# Changing a minibinder against a VRR-NUC domain-containing protein

The target is a VRR-NUC domain-containing protein.

Target sequence: MANPYSKYLKGEDKMQRAIINYLELQYPEAVFTHPMNEGKRTPFEQYKMKYLGTKPGIPDLLIFTPNANFSGLALELKYKYNKPTERQQKWLKWLENCNWAAIWSNNLEQCIETIDKYFKNELKITTQK

Starting binder: MMTVEEEAKKYIKAIKFVLKKGKIKKSAEPLLFFAKFTLQDVKDPKIRKNLERLIKELEKKIQ

Here is the predicted structure of the unmutated complex.
Amino acid sequence: MANPYSKYLKGEDKMQRAIINYLELQYPEAVFTHPMNEGKRTPFEQYKMKYLGTKPGIPDLLIFTPNANFSGLALELKYKYNKPTERQQKWLKWLENCNWAAIWSNNLEQCIETIDKYFKNELKITTQK
Amino acid sequence: MMTVEEEAKKYIKAIKFVLKKGKIKKSAEPLLFFAKFTLQDVKDPKIRKNLERLIKELEKKIQ
Repeated sequence: MANPYSKYLKGEDKMQRAIINYLELQYPEAVFTHPMNEGKRTPFEQYKMKYLGTKPGIPDLLIFTPNANFSGLALELKYKYNKPTERQQKWLKWLENCNWAAIWSNNLEQCIETIDKYFKNELKITTQK
Repeated sequence: MMTVEEEAKKYIKAIKFVLKKGKIKKSAEPLLFFAKFTLQDVKDPKIRKNLERLIKELEKKIQ
């Protein structure tokens, strides 16, 4: 397969790295974080994690740069048939209540399209099932 | 790979943008939450001071 995205369809880690690389190249002014790369947590964040569960379930990608309609974009990345856990859904709902676009996907091209639509102010929020 | 100082500069930009918009309340809580997380690892005194000031300013607007 000669598709430039073929290597990104293997493993959740490779999918995440492809999206991060895309953000860095296409949207260099964007503020984002990949919480799994954060090595330290403050006592305040640990305190909040206690109230939300023993593990955070923080979305895999957080884009803090606002657009015209949302204060941020959260993407929970899944590989193949995996779906968000209950804790991950609680984080997505919290972000939605904070006027964030909060979405999960197992499709790399969908993730990239979502990011593009977000920065073009074209992203529409629908209920996901 | 992004350094903590590079990430902090992006939070500085994002907080400045949010402060200009005027609608700040709950929508800014996630930005504030994670900006504080990053602040603790920032070593450059200029960047740390600037980010700390902006975080405090944003906290006032939320409260």

All structures and effects on binding here are computed predictions, not measurements.

## 1. K10Q, A14L and F17K

What do K10Q, A14L and F17K do to the strength of the complex? They are predicted to weaken it, so the starting binder remains the reference, the best design so far. In the binder's first helix, Lys10 and Ala14 only graze the target, while Phe17 rests against the target's Pro66. The mutant cannot be placed reliably, and no single change can be blamed.

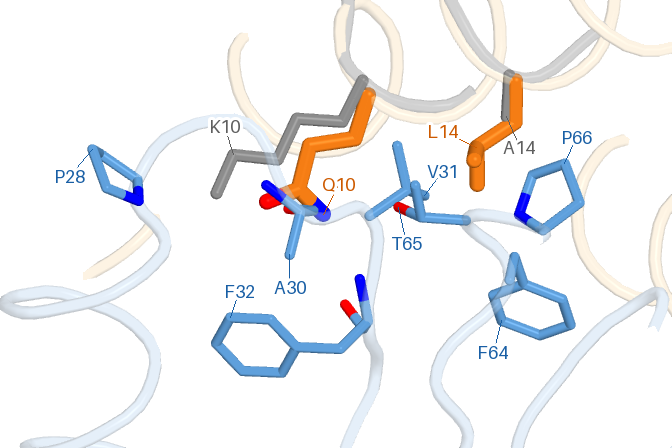
K10Q and A14L overlaid on the earlier pose near target Val31, Phe32 and Phe64, with old side chains gray, new ones orange and target residues blue. The close-ups each come from a single predicted structure, whose polar contacts are dashed; some don't hold up in repeat predictions, and the text doesn't count them.

## 2. P30V and F37H

What are P30V and F37H likely to do to binding? Diminish it, the prediction says. Binder Pro30, in the second helix, nestles among the target's Trp94, Leu95, Cys98 and Trp100, while binder Phe37 makes little contact. Branched valine may fit that pocket less well than proline's compact ring, but the mutant's position is uncertain.

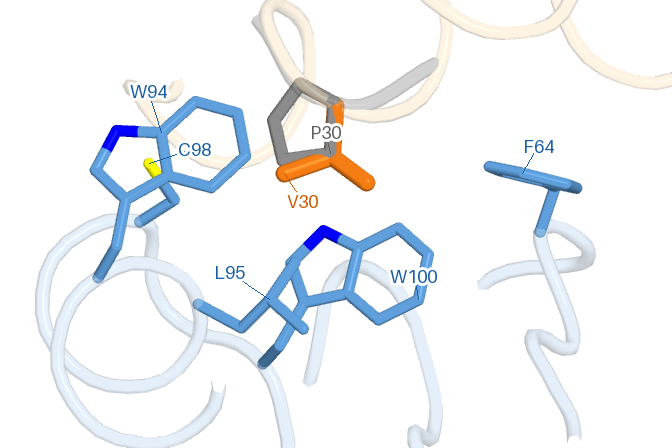
P30V overlaid on the earlier pose among target Trp94, Leu95, Cys98 and Trp100.

## 3. E7L, A14L and K26E

Do E7L, A14L and K26E reduce the binder's affinity? Yes, predicted affinity decreases. In the reference, Glu7 hydrogen-bonds to target Thr33, and Lys26 lies against target Cys98. A leucine side chain cannot make that bond, which is one possible cost, though no dependable pose confirms it.

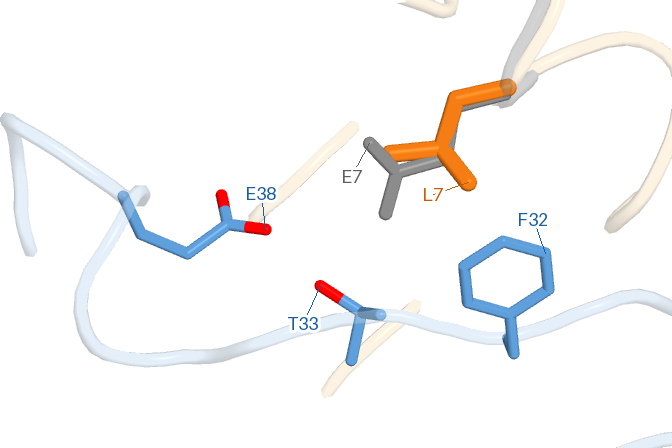
E7L overlaid on the earlier pose near target Phe32, Thr33 and Glu38.

## 4. S27L and F34W

Do S27L and F34W impair binding? Yes, modelled binding is impaired. Binder Ser27 hydrogen-bonds to target Ser71, and binder Phe34 meets target Ile58 and Leu62. Both replacements are larger and might crowd the interface, although the mutant's own contacts are unresolved.

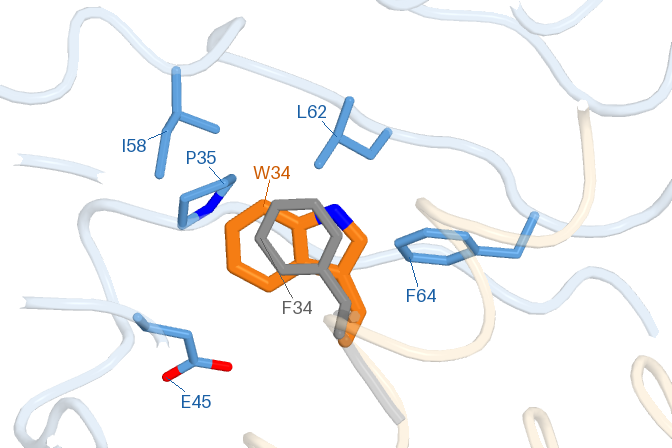
F34W overlaid on the earlier pose beside target Ile58, Leu62 and Phe64.

## 5. T3S, K10Q and S27G

How do T3S, K10Q and S27G look for binding? Very promising: predicted binding improves greatly, and this mutant becomes the reference. Where lysine hardly touched, binder Gln10 lies along target Val31, Phe32 and Thr33 and hydrogen-bonds to the Phe32 backbone, a natural partner for an amide. Binder Gly27 trades serine's bond to target Ser71 for a backbone bond to target Trp100, perhaps because glycine allows a closer approach.

Binder Met2 and Glu7 also settle against target Thr33, while position 3 has no lasting contact either way. The credit belongs to the set, especially as K10Q was also in the unsuccessful first mutant.

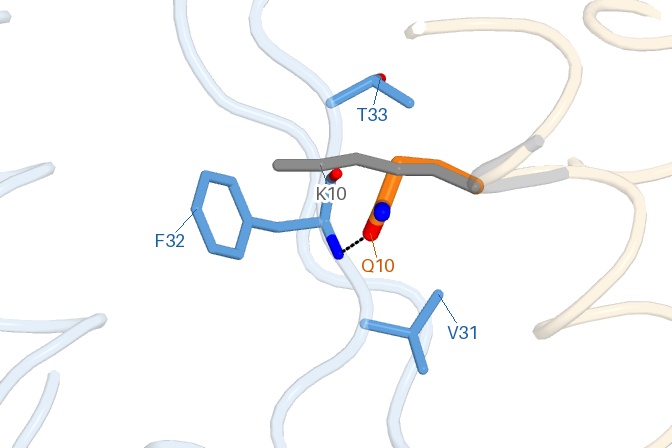
K10Q beside target Val31, Phe32 and Thr33, with the old binder overlaid on the new pose.

## 6. M2T, E7S and P30I

Should M2T with E7S and P30I be considered a gain-of-binding mutant? No, it is predicted to lose heavily, and it has no reliable pose. Three contacts are altered at once: binder Met2 with target Thr33 and His34, binder Pro30 with its pocket, and binder Glu7 with target Thr33, Pro35 and, through a salt bridge, Arg41. Any of these could matter.

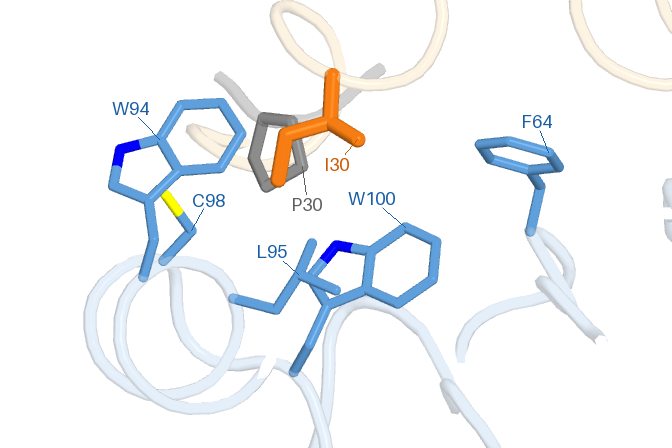
P30I among target Trp94, Leu95, Cys98 and Trp100.

## 7. I24D

What does I24D do to the strength of the complex? It strengthens the modelled complex and joins the reference. Ile24, in a binder loop, had no consistent partner, whereas aspartate hydrogen-bonds to the target's Ser71 and Asn99. A short carboxylate suits these polar groups, apparently outweighing the lost contact between binder Phe34 and target Trp94.

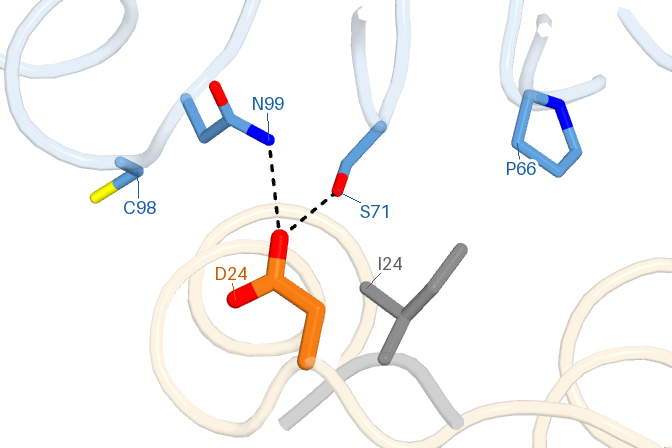
I24D near target Ser71 and Asn99.

## 8. K26R

What's K26R likely to do to binding? Likely nothing, by prediction, so lysine stays. Binder Lys26 leans on target Asn97 and Cys98. Arginine keeps the Cys98 contact and hydrogen-bonds to the Asn97 backbone, but the added bond brings no evident benefit.

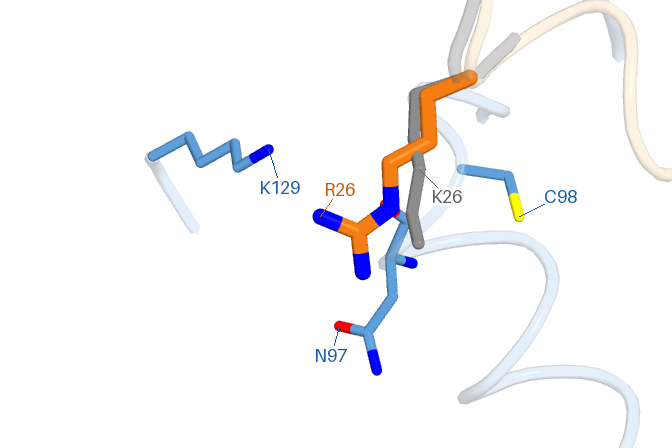
K26R beside target Asn97 and Cys98.

## 9. M1S and F17L

Do M1S and F17L reduce the binder's affinity? No, computed affinity increases, and both enter the reference. Binder position 17 switches from the target's Pro66 to its Val31, a good hydrophobic match for leucine, while binder Lys21 takes over Pro66. Binder Gln10 gains packing against target Phe32, though binder Asp24 loses its bond to target Asn99. Position 1 only brushes the target before and after, so the contacts point toward F17L, but neither change is tested alone.

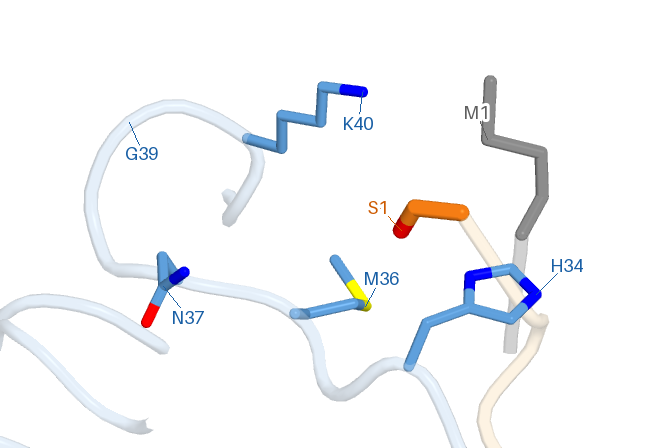
M1S near target His34, Met36 and Lys40.

## 10. Q10Y, A14G and L17E

Do Q10Y, A14G and L17E impair binding? Yes, predicted binding is severely impaired, leaving no trustworthy pose. Tyrosine removes the amide at the target's Phe32, glycine removes a methyl group from against its Phe64, and glutamate brings charge toward its nonpolar Val31. Each is a plausible cause, and glycine may also loosen the helix.

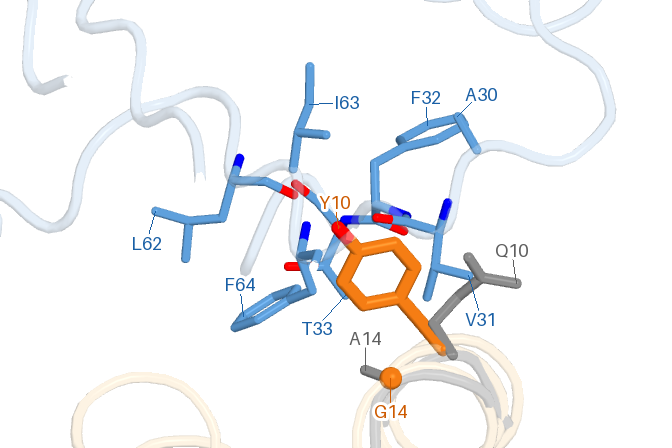
Q10Y and A14G overlaid on the earlier pose near target Val31, Phe32, Thr33 and Phe64.

## 11. F37E

How does F37E look for binding? Unremarkable, with predicted binding about the same, so phenylalanine stays. Its ring lies on target Met49 and Thr54, whereas glutamate meets target Lys55. That lysine also gains a salt bridge to binder Glu7 and a hydrogen bond to binder Thr38, so polar contacts may offset the lost packing.

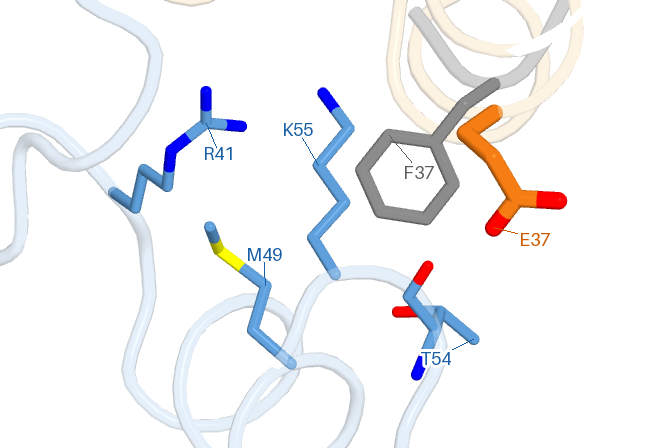
F37E near target Met49, Thr54 and Lys55.

## 12. S1M and L31A

Should S1M with L31A be considered a gain-of-binding mutant? No, the computed effect is neutral, and neither change is kept. Binder Ala31 still reaches target Phe64, as leucine did, and the restored Met1 rests on target Asn37. Binder Tyr11 and Asp24 gain hydrogen bonds to target Thr33 and Asn99 respectively, while binder Lys21 leaves target Pro66.

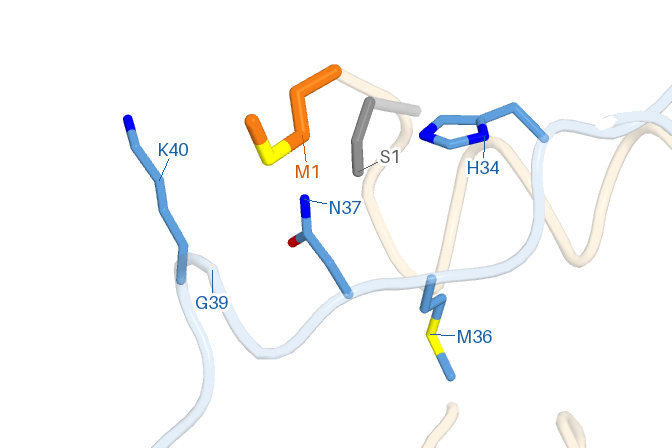
S1M near target His34, Asn37 and Lys40.

## 13. K21E and F34S

What do K21E and F34S do to the strength of the complex? They are expected to weaken it. Binder Phe34 fills a hydrophobic patch formed by target Ile58, Leu62, Phe64 and Trp91, and small, polar serine only skims the first two. Binder Glu21 likewise keeps little of lysine's contact with target Pro66. Lost packing at either site could explain the decline.

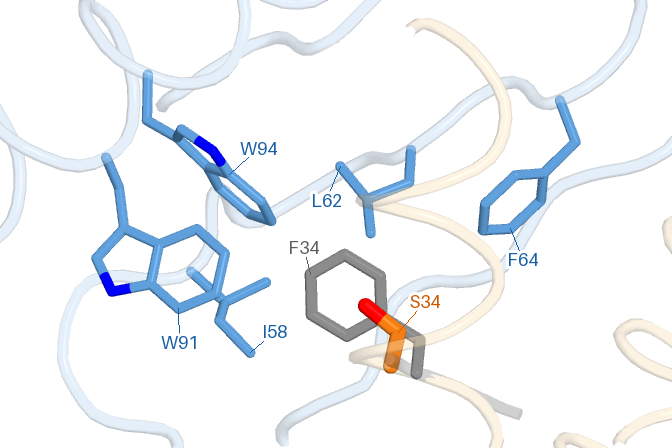
F34S facing target Ile58, Leu62, Phe64 and Trp91.

## 14. E29Q

What's E29Q likely to do to binding? Nothing notable is predicted, and the reference stands. Glutamate and glutamine both make only glancing contact with target Trp94 and Cys98, suggesting that this charge matters little.

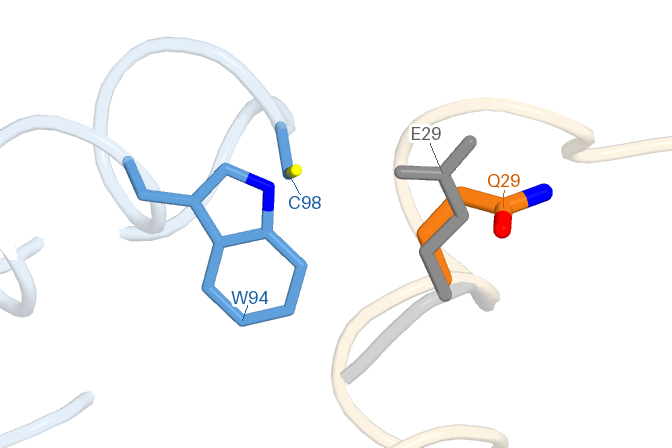
E29Q beside target Trp94 and Cys98.

## 15. M2V and E7Q

Do M2V and E7Q reduce the binder's affinity? Yes, modelled affinity decreases. Binder Val2 keeps the target's His34 but loses its Thr33. Binder Gln7 leaves the target's Thr33 and Pro35 for its Met36 and a bond to its His34 backbone. Contacts also shift elsewhere, with binder Leu17 moving from target Val31 to Pro66. The new hydrogen bonds apparently fail to repay the disturbed packing.

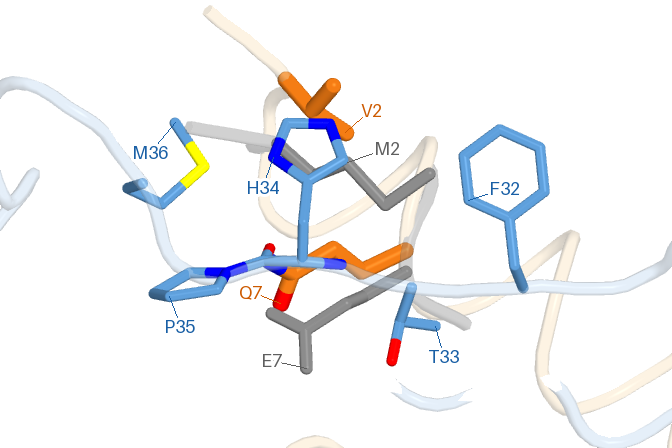
E7Q and M2V along target Thr33, His34, Pro35 and Met36.

## 16. Q10G and F33W

Do Q10G and F33W impair binding? Yes, computed binding falls sharply. Binder Gly10 loses the bond to the target's Phe32 backbone and scarcely reaches its Val31. Binder Trp33 keeps phenylalanine's partners, target Trp91 and Trp94, although neighbouring binder Phe34 loses target Phe64. The missing glutamine looks the likelier cause, but the larger ring may contribute.

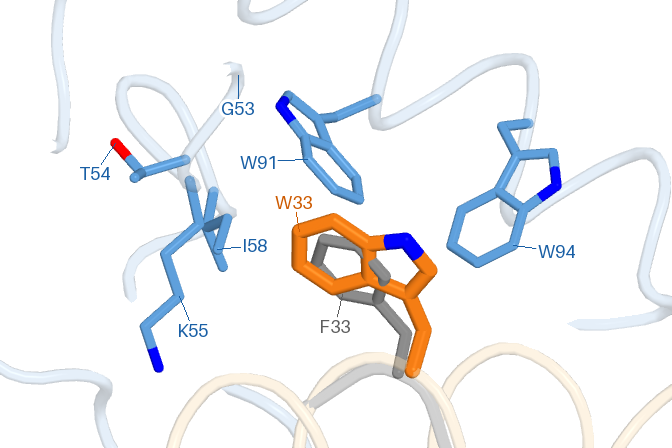
F33W beside target Trp91 and Trp94.

## 17. K26S and E29W

How do K26S and E29W look for binding? Very poor: predicted binding deteriorates greatly, and the mutant's placement is uncertain. In the current reference, Lys26 and Glu29 touch the target only lightly, around its Cys98. Tryptophan's bulk might interfere, but these contacts do not explain so large a loss.

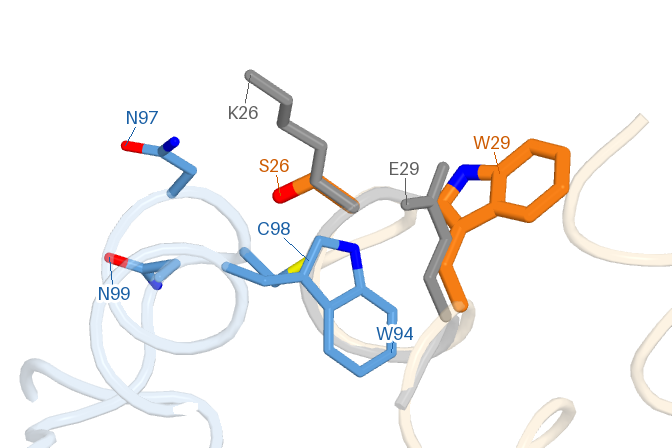
E29W and K26S overlaid on the earlier pose near target Trp94, Asn97 and Cys98.

## 18. L31A

Should L31A alone be considered a gain-of-binding change? No, a large loss is predicted, with no credible pose. Binder Leu31 presses against target Phe64, and alanine offers less hydrophobic surface. Yet the same change was tolerated alongside S1M in mutant 12, so its cost seems to depend on context in a way the contacts do not settle.

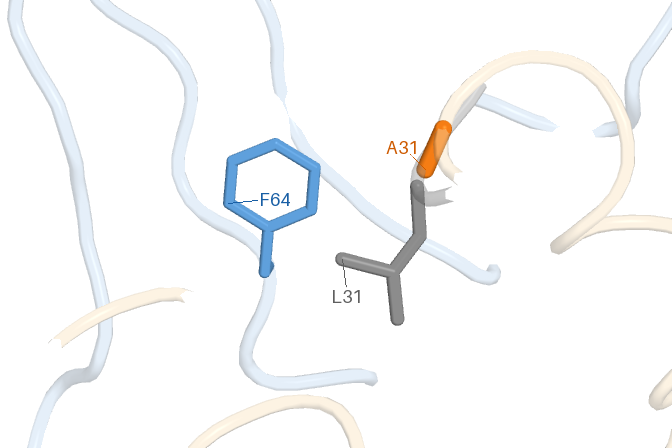
L31A overlaid on the earlier pose beside target Phe64.

## 19. E29I and F34I

What do E29I and F34I do to the strength of the complex? Nothing notable in the prediction, and neither is kept. Binder Ile29 remains peripheral, and binder Ile34 retains target Trp91 while losing the rest of phenylalanine's patch. Compared with serine in mutant 13, this suggests that hydrophobic character matters more than a ring, though both came with other changes.

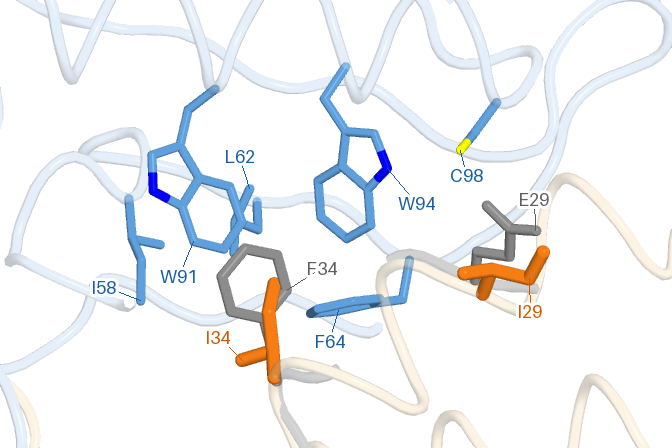
F34I and E29I near target Ile58, Leu62, Trp91 and Trp94.

## What this target wants from a binder

The best design is mutant 9, which carries M1S, T3S, K10Q, F17L, I24D and S27G and is predicted to bind far better than the start.

Final binder: SMSVEEEAKQYIKAIKLVLKKGKDKKGAEPLLFFAKFTLQDVKDPKIRKNLERLIKELEKKIQ

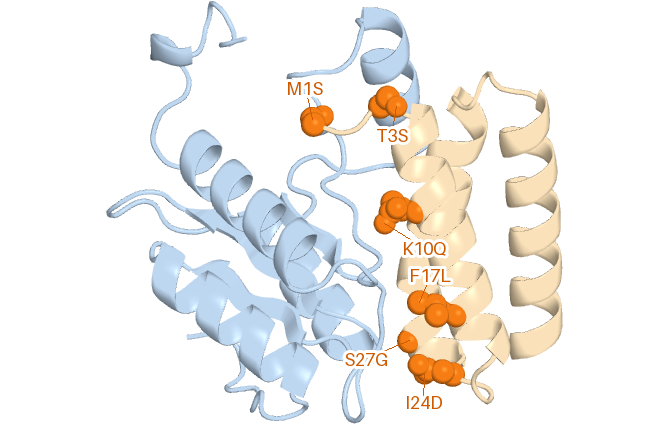
The final complex, with the target pale blue, the binder pale orange and side chains that differ from the start as orange spheres.

Along the binder's first helix, the predictions favor glutamine at 10 to bond with the target's Phe32 backbone, alanine at 14 against its Phe64, and leucine at 17 against its Val31. They also favor keeping binder Met2 and Glu7 against target Thr33. In the loop, aspartate at 24, beside target Ser71, is the only gain shown by a single change.

In the second helix, they favor glycine at 27 for a backbone bond to target Trp100, proline at 30 in the adjoining pocket, and hydrophobic side chains at 31, 33 and 34 over the target's Phe64, Trp91 and Trp94. Binder positions 26, 29 and 37 accept some substitutions without benefit.

The predictions discourage added bulk at binder positions 14, 27 and 30, glycine or tyrosine at 10, charge at 17, serine at 34, K26S with E29W, and L31A alone. Most of these warnings come from combined changes, so they are less certain for any one residue.